The starting design was a 115-residue nanobody for which modelling found no reliable way of sitting on its target, a TraR/DksA family transcriptional regulator from an unclassified Streptomyces. All structures and binding effects here were computed, not measured.

Target sequence: MIMDSPHPEHPPHELSVQQARQWLAREREALQAQLADAERGDQWSESTLLATRTASAQELLTEIDQAAQRLEDGVFGTCERCEKDIPVERLEIRPYVRFCVSCQGLPA

Starting nanobody: EVQLVESGGGLVQTGDSLRLSCAASGSIISNSVSAWFRQAPGKQRELVARVIGGGITYYADFAKVRFTISRDTAKQTVYLQMSSLRPEDTAVYYCAVNYDGVDYWGQGTQVTVSS

Predicted structure:
Amino acid sequence: MIMDSPHPEHPPHELSVQQARQWLAREREALQAQLADAERGDQWSESTLLATRTASAQELLTEIDQAAQRLEDGVFGTCERCEKDIPVERLEIRPYVRFCVSCQGLPA
Amino acid sequence: EVQLVESGGGLVQTGDSLRLSCAASGSIISNSVSAWFRQAPGKQRELVARVIGGGITYYADFAKVRFTISRDTAKQTVYLQMSSLRPEDTAVYYCAVNYDGVDYWGQGTQVTVSS
Repeated sequence: MIMDSPHPEHPPHELSVQQARQWLAREREALQAQLADAERGDQWSESTLLATRTASAQELLTEIDQAAQRLEDGVFGTCERCEKDIPVERLEIRPYVRFCVSCQGLPA
Repeated sequence: EVQLVESGGGLVQTGDSLRLSCAASGSIISNSVSAWFRQAPGKQRELVARVIGGGITYYADFAKVRFTISRDTAKQTVYLQMSSLRPEDTAVYYCAVNYDGVDYWGQGTQVTVSS
């Protein structure tokens, strides 16, 4: 019995499945709205900048869908290399991360 | 070591506007996720706004109308334009960046909104 005094100001860094689902849905909705705005301007737009923004939004939608799949598989917020929990603070910055800080950038 | 330094906080009145800046000491703002968080005394830190990829933005519900996140990659700076400030916006505001899998956090800047 080594630790039995939890620190309320520093709770475990975990997101509930419900919070994560809602968070990913809100991100997806925001990206879809921005994509829809770009498409409404398609007939007036010919710029490479608009095409770049559309491609970036589609790429991020793919990342969000993959994160949502990890959530349904029960592995969202878990590092894909070491299986430890990814800190909530890291997920709050970028919810699509697959690795904890220690495993990010390691060779296979 | 790359650092993030927030500035622009201070004491303001209800209804005022304020622009926060977050300067990076290196080239980490391009191709990154940049975000602002805030933490009021005794509360958990909460996301305010995020800007990713080609300028795609996300805002928390309380910020959606009144705040604007932006960035200037030439200056390696992230901004938070806040308008119609209210006492409940009083908090320490933190800049955060995820670049190439690495998380960077600033030290925070205090914003105090008096009635």

Numbering runs sequentially along each chain, without an antibody scheme. Substitutions always belong to the binder, and target residues are labelled as such. Each variant was built on the baseline, the best design up to that point.

## Variant 1: S30T/G53Q/G55D/Y58E

S30T lay in CDR1 and G53Q/G55D/Y58E in CDR2. Without a settled pose, the old residues had no assignable contacts. In our computational screen, the set was predicted to strengthen binding, and it became the baseline.

Q53 rested against target L60, while E58 hydrogen-bonded to target W23, formed a salt bridge with target R26 and packed against both. T30 and D55 found no lasting partner. The CDR2 contacts may have anchored the nanobody, though no single substitution can be credited.

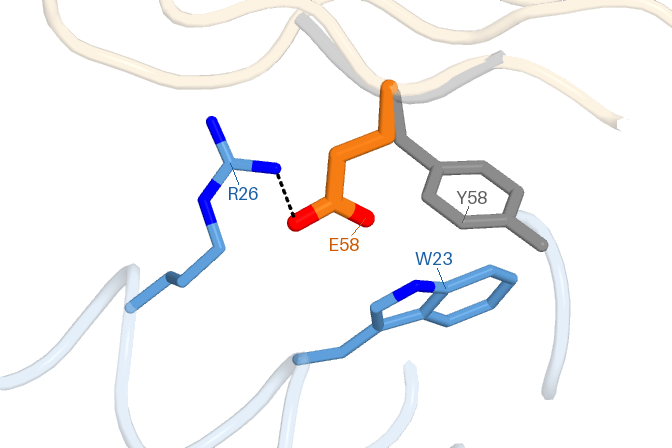
Y58E near target W23 and R26, with the old binder laid onto the new pose, the old side chain gray, the new one orange and target residues blue. Each close-up shows one of several predicted models, with close polar atoms joined by dashes; the discussion ignores those that don't recur across predictions.

## Variant 2: N31T/E58Y/Y99L

N31 in CDR1 had grazed target R94, E58 had engaged target W23 and R26, and Y99 in CDR3 had no stable contact. According to the prediction, N31T/E58Y/Y99L bound far better than the baseline, and all three were carried forward.

The restored Y58 packed against target W23 and hydrogen-bonded to target Q19. T31 brushed target S56 and R94, and L99 stayed unengaged. Binder L47 and R50 also reached target E92, and the G54 backbone bonded to target Q34. Better seating across the site plausibly outweighed the lost salt bridge.

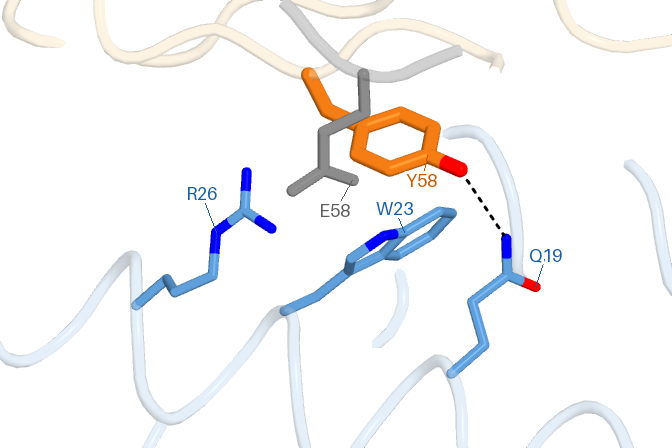
E58Y with target Q19, W23 and R26.

## Variant 3: T31N/I52T/Q53I/D55G

T31 had brushed target S56 and R94. In CDR2, I52 had packed against target E27, Q53 had bonded to target S56 and leaned on target L60, and D55 had been free. Per the run, T31N/I52T/Q53I/D55G appeared to compromise predicted binding and was dropped.

T52 still met target E27 and I53 still met target L60, but isoleucine's side chain cannot hydrogen-bond. N31 lost touch, and binder R50 lost its salt bridge to target E27. These polar losses probably outweighed gains at binder Y58 and N98.

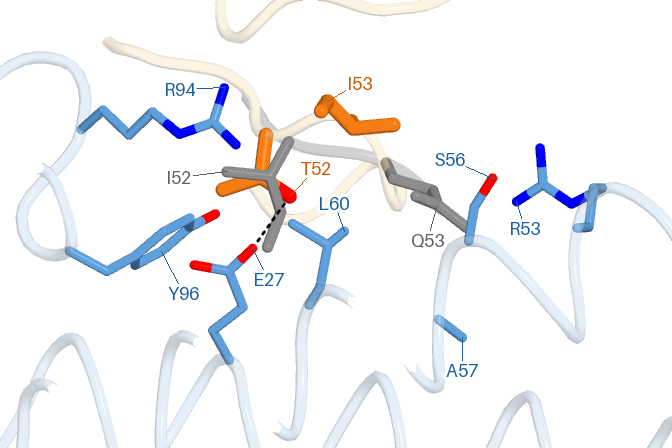
Q53I and I52T with target E27, S56 and L60.

## Variant 4: V102T

V102 in CDR3 had only skimmed target R90 and Q104. Judged against the baseline, V102T conferred essentially no change in predicted binding and was not adopted.

Threonine, similar in shape but polar, skimmed the same residues, suggesting that this edge position depended little on hydrophobicity.

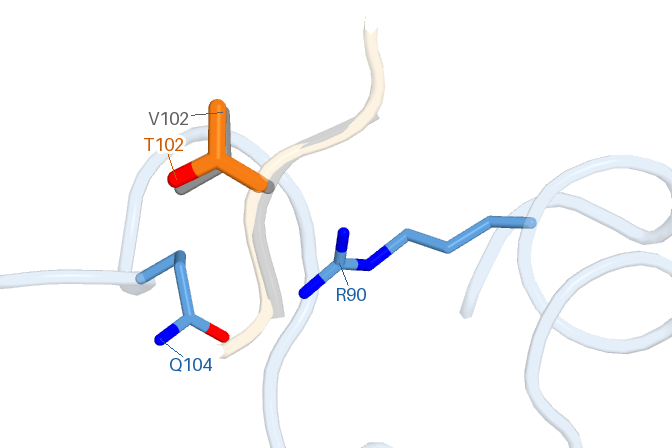
V102T beside target R90 and Q104.

## Variant 5: Q53Y/G54Y/Y58I/G101H

Q53 had contacted target S56 and L60, and Y58 target Q19 and W23. The backbones of G54 and of G101 in CDR3 had bonded to target Q34 and R90, respectively. Our screen predicted that Q53Y/G54Y/Y58I/G101H would greatly weaken binding, so the baseline stood.

The pose shifted. Y53 disengaged, Y54 lay against target T52, R53 and S56, I58 moved to target E27 and A30, and H101 met target Q104 and G105. Framework residues F37 and R45 lost target E89. The added bulk may have displaced the nanobody.

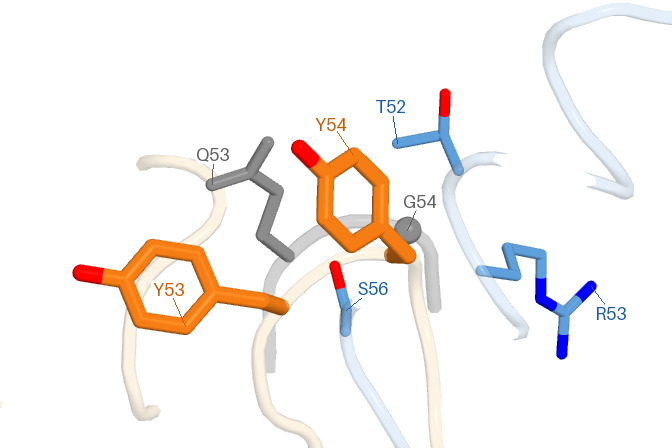
Q53Y and G54Y near target T52, R53 and S56, with the old binder laid onto the new pose.

## Variant 6: Q53A

Q53 had hydrogen-bonded to target S56 and packed against target S56 and L60. The Q53A variant was predicted to bind far worse than the baseline and was discarded.

Alanine hardly reached either residue, and binder L47 and R50 lost their packing on target W23. This lone substitution suggested that glutamine's reach and polar tip steadied more than its immediate surroundings.

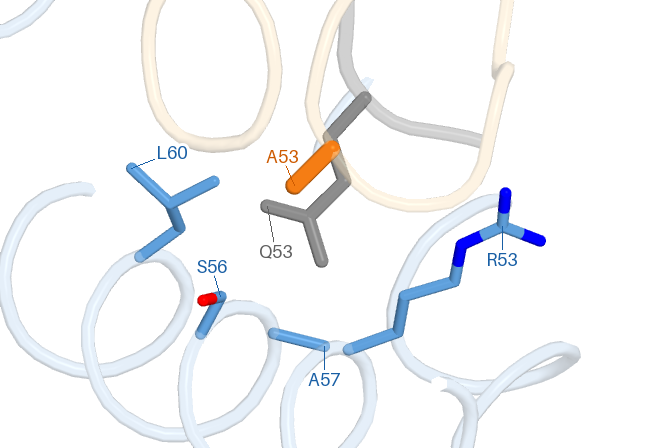
Q53A with target S56 and L60.

## Variant 7: G54N/Y58Q/V97Y

G54 had bonded to target Q34, Y58 had engaged target Q19 and W23, and V97 in CDR3 had grazed target I93. Per the run, G54N/Y58Q/V97Y appeared to compromise predicted binding severely and was set aside.

N54 merely packed against target Q34, Q58 turned to target R26, and Y97 found no partner. Binder Q53 also lost its bond to target S56. Removing the ring from beside target W23 may have contributed, but its effect was not isolated.

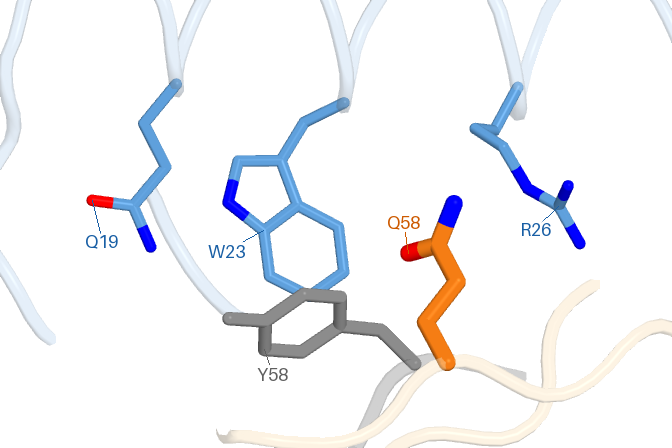
Y58Q with target Q19, W23 and R26.

## Variant 8: R50V

R50 in CDR2 had formed a salt bridge with target E27, bonded to the backbone of target E92 and I93, and packed against target W23 and P95. Against the baseline, R50V conferred greatly diminished predicted binding and was rejected.

No dependable pose remained. Arginine's long, charged side chain had apparently tied two target segments to the binder, something a short, nonpolar valine could not do.

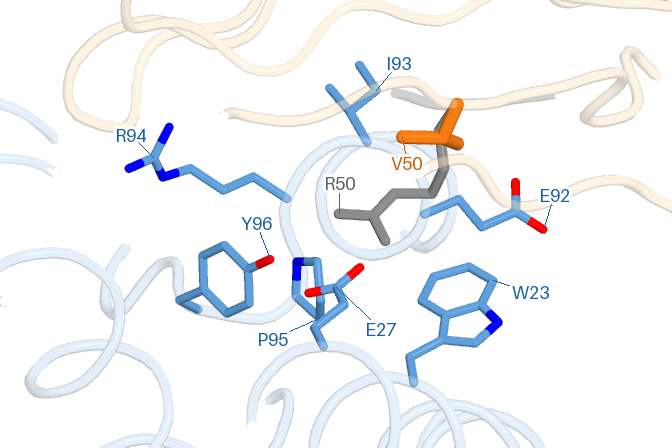
R50V laid onto the earlier design's pose, with target W23, E27, E92, I93 and P95.

## Variant 9: V33H/N98V/D103A

V33 in CDR1 had packed against target I93 and R94. In CDR3, N98 had lain against target R94, bonding through its backbone, and D103 had paired with target R90. In our screen, V33H/N98V/D103A was predicted to weaken binding sharply and was not kept.

The model could not place this variant reliably. Losing a counter-charge while altering two packing residues probably undermined the hold on this arginine-rich patch.

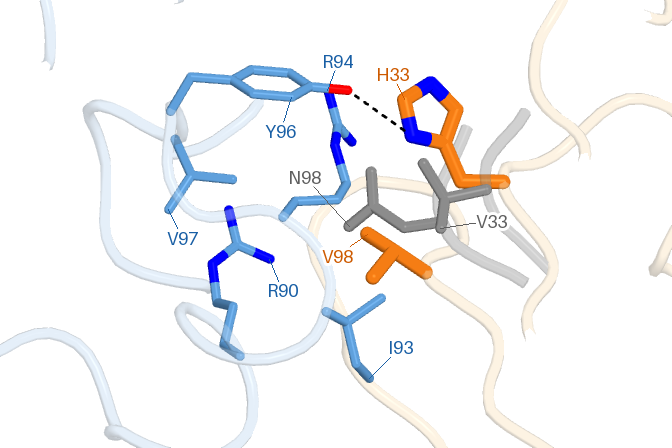
V33H and N98V with target R90, I93 and R94.

## Variant 10: N98D/G101F/D103Y

N98 had held target R94, while the G101 backbone and the D103 carboxylate had held target R90. According to the prediction, N98D/G101F/D103Y bound worse, leaving the baseline in place.

D98 formed salt bridges with both arginines, Y103 packed against target E89, R90, I93 and V101, and F101 made only glancing contact. However, the pose moved, and binder F37 and R45 lost target E89. The new ion pairs apparently could not offset that disruption.

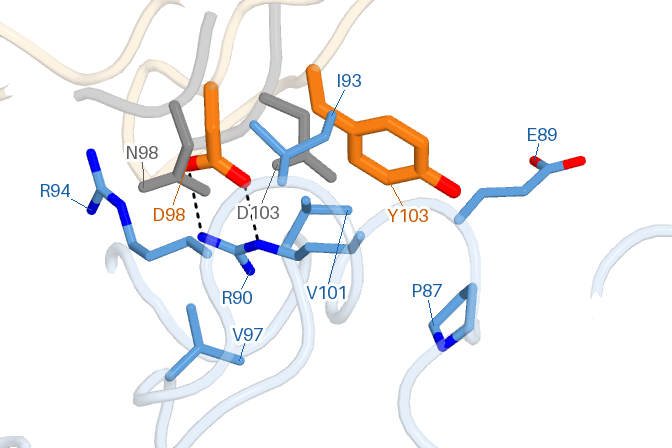
D103Y and N98D with target E89, R90, I93 and R94.

## Variant 11: D100Q

D100 in CDR3 had just brushed target Q104. Per the run, D100Q appeared neutral for predicted binding and was not retained.

Glutamine only grazed target R94 and Q104, so the charge here probably mattered little.

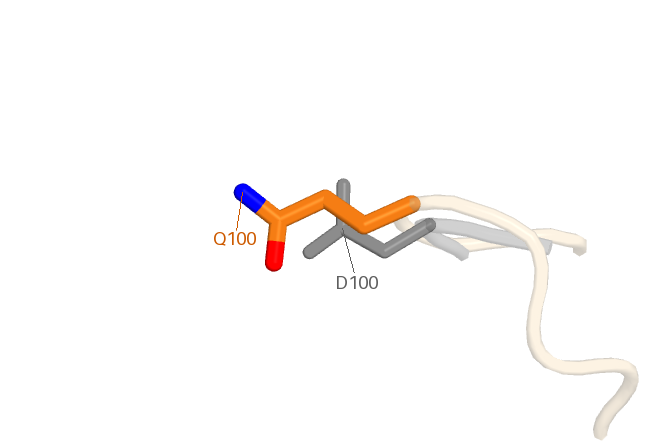
D100Q, with no target residue close enough to be drawn.

## Variant 12: G54D

G54 had bonded through its backbone to target Q34. Judged against the baseline, G54D conferred improved predicted binding and became the new baseline.

D54 itself only brushed target R53, but binder T30 now bonded to target S56, and T31 packed against target S56 and E59. Binder D55 bonded to target Q34 and formed a salt bridge with target R53. The benefit therefore looked indirect, perhaps a reseating of the loops aided by negative charge near the arginine.

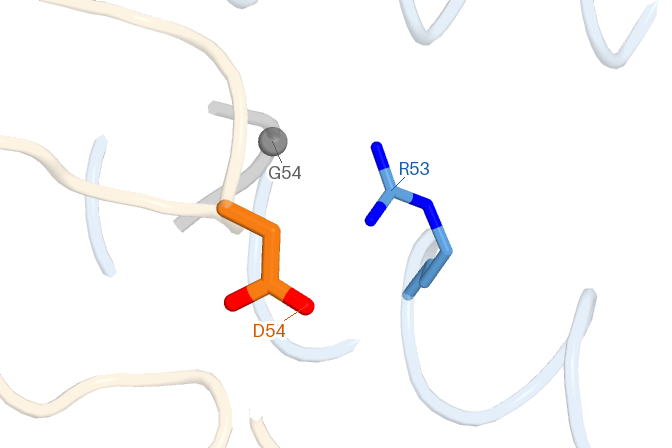
G54D near target R53, with the old binder laid onto the new pose.

## Variant 13: S32N/D55E/Y58F

S32 in CDR1 had skimmed target R94, D55 had engaged target Q34 and R53, and Y58 had packed against and bonded to target W23. Our screen predicted much weaker binding for S32N/D55E/Y58F, which was dropped.

In a shifted pose, N32 still skimmed target R94, E55 bonded to target S56 instead, and F58 moved to target E27, A30 and L31. Binder T30 and T31 lost contacts with target S56. Despite looking conservative, the longer acid or the missing hydroxyl may have upset the fit.

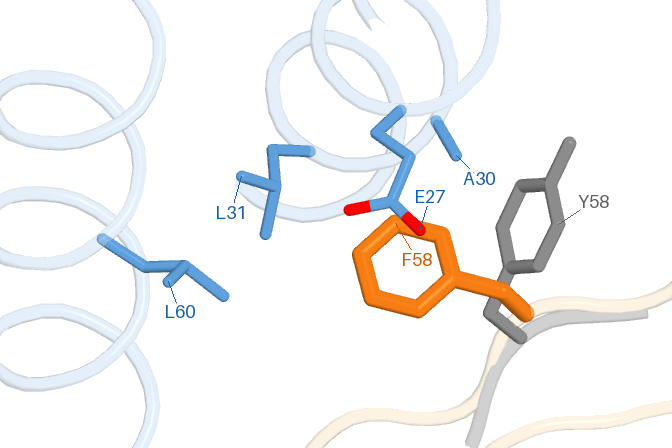
Y58F near target E27, A30 and L31, with the old binder laid onto the new pose.

## Variant 14: T31N/I52T/V102T

T31 had packed against target S56 and E59, with backbone bonds to target S56 and R94. I52 had rested on target E27 and L31, and V102 had skimmed target R90 and Q104. The T31N/I52T/V102T variant was predicted to bind far worse and was discarded.

N31 disengaged, T52 and T102 made only light contact, and binder T30 and Q53 lost hydrogen bonds. V102T alone had been neutral on an earlier baseline, pointing to T31N, I52T or both, a pair shared with variant 3.

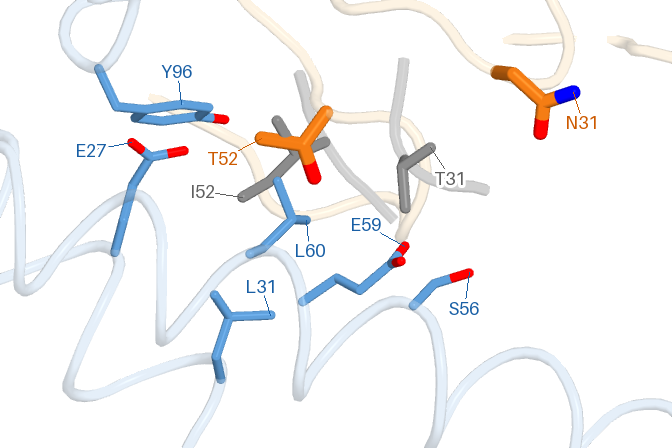
I52T and T31N with target E27, L31, S56 and E59.

## Variant 15: N98H

N98 had packed against target R94 and bonded to it through both backbone and side chain. Per the run, N98H appeared to compromise predicted binding, so asparagine stayed.

Histidine packed against target I93 and R94 but made neither hydrogen bond. Its ring probably could not reproduce the compact amide's geometry.

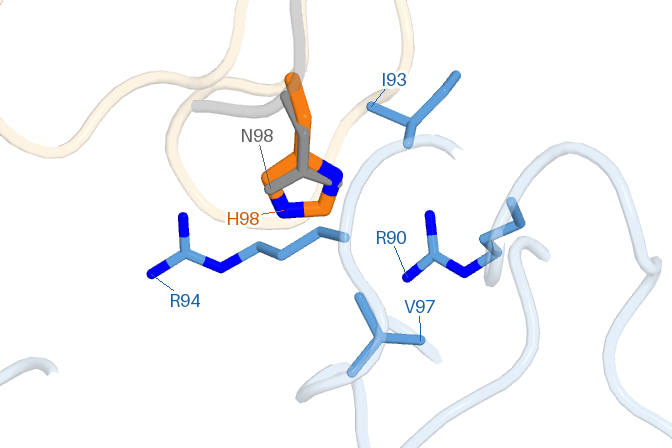
N98H with target I93 and R94.

## Variant 16: I56V/N98K/G101S

I56 in CDR2 had packed against target A30 and L31, N98 had held target R94, and the G101 backbone had bonded to target R90. Against the baseline, I56V/N98K/G101S conferred much poorer predicted binding and was rejected.

No settled pose emerged. Lysine would bring positive charge toward two target arginines, a plausible cause, although the other substitutions could have contributed.

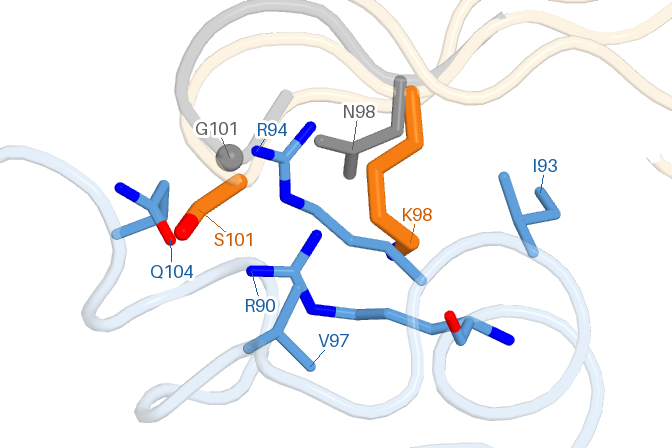
N98K and G101S laid onto the earlier design's pose, with target R90 and R94.

## Variant 17: V102I

V102 had lightly touched target R90 and Q104. In our screen, V102I was predicted to leave binding about the same and was not adopted.

Isoleucine packed against target Q104 without evident benefit, again suggesting a tolerant, peripheral position.

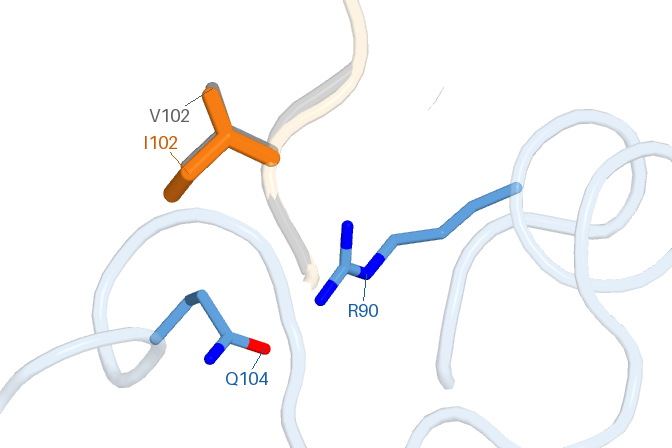
V102I beside target R90 and Q104.

## The final design

The best design overall was variant 12, carrying S30T/N31T/G53Q/G54D/G55D/Y99L, with Y58 restored. Its interface was modelled with confidence, and it was predicted to bind far better than the start.

Final nanobody: EVQLVESGGGLVQTGDSLRLSCAASGSIITTSVSAWFRQAPGKQRELVARVIQDDITYYADFAKVRFTISRDTAKQTVYLQMSSLRPEDTAVYYCAVNLDGVDYWGQGTQVTVSS

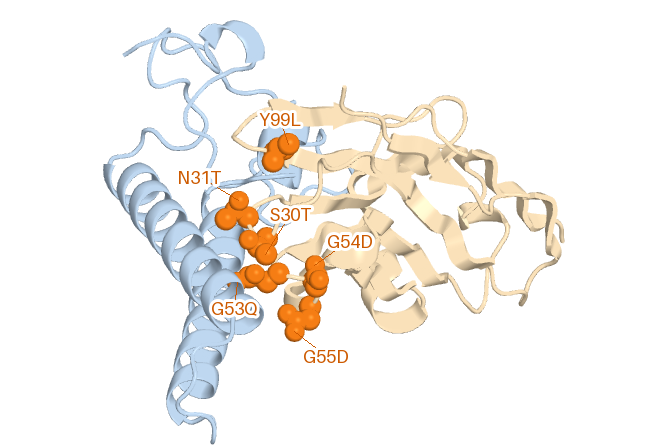
The whole final complex, with the target pale blue, the binder pale orange and side chains differing from the start as orange spheres.

## What the predictions favor

Single substitutions gave the firmest lessons. The predictions favored arginine at binder position 50 to link target E27 with the backbone of target E92 and I93, and a long, polar glutamine at 53 to reach target Q34 and L60. They also favored aspartate at 54 near target R53 and a compact amide at 98 for target R94.

Combined substitutions and contacts supported, less directly, threonines at binder 30 and 31 beside target S56, isoleucines at 52 and 56 against target L31, and tyrosine at 58 against target W23. Aspartates at binder 55 and 103 countered target R53 and R90. Binder V33, F37 and W105 covered target I93, while framework R45 paired with target E89. Binder positions 100 and 102 tolerated the modest changes tried.

The predictions argued against shortening binder R50 or Q53 and, more tentatively, against aromatic bulk at 53, 54 or 101 and positive charge at 98. They also disfavored variants that gained local contacts while shifting the framework away from target E89.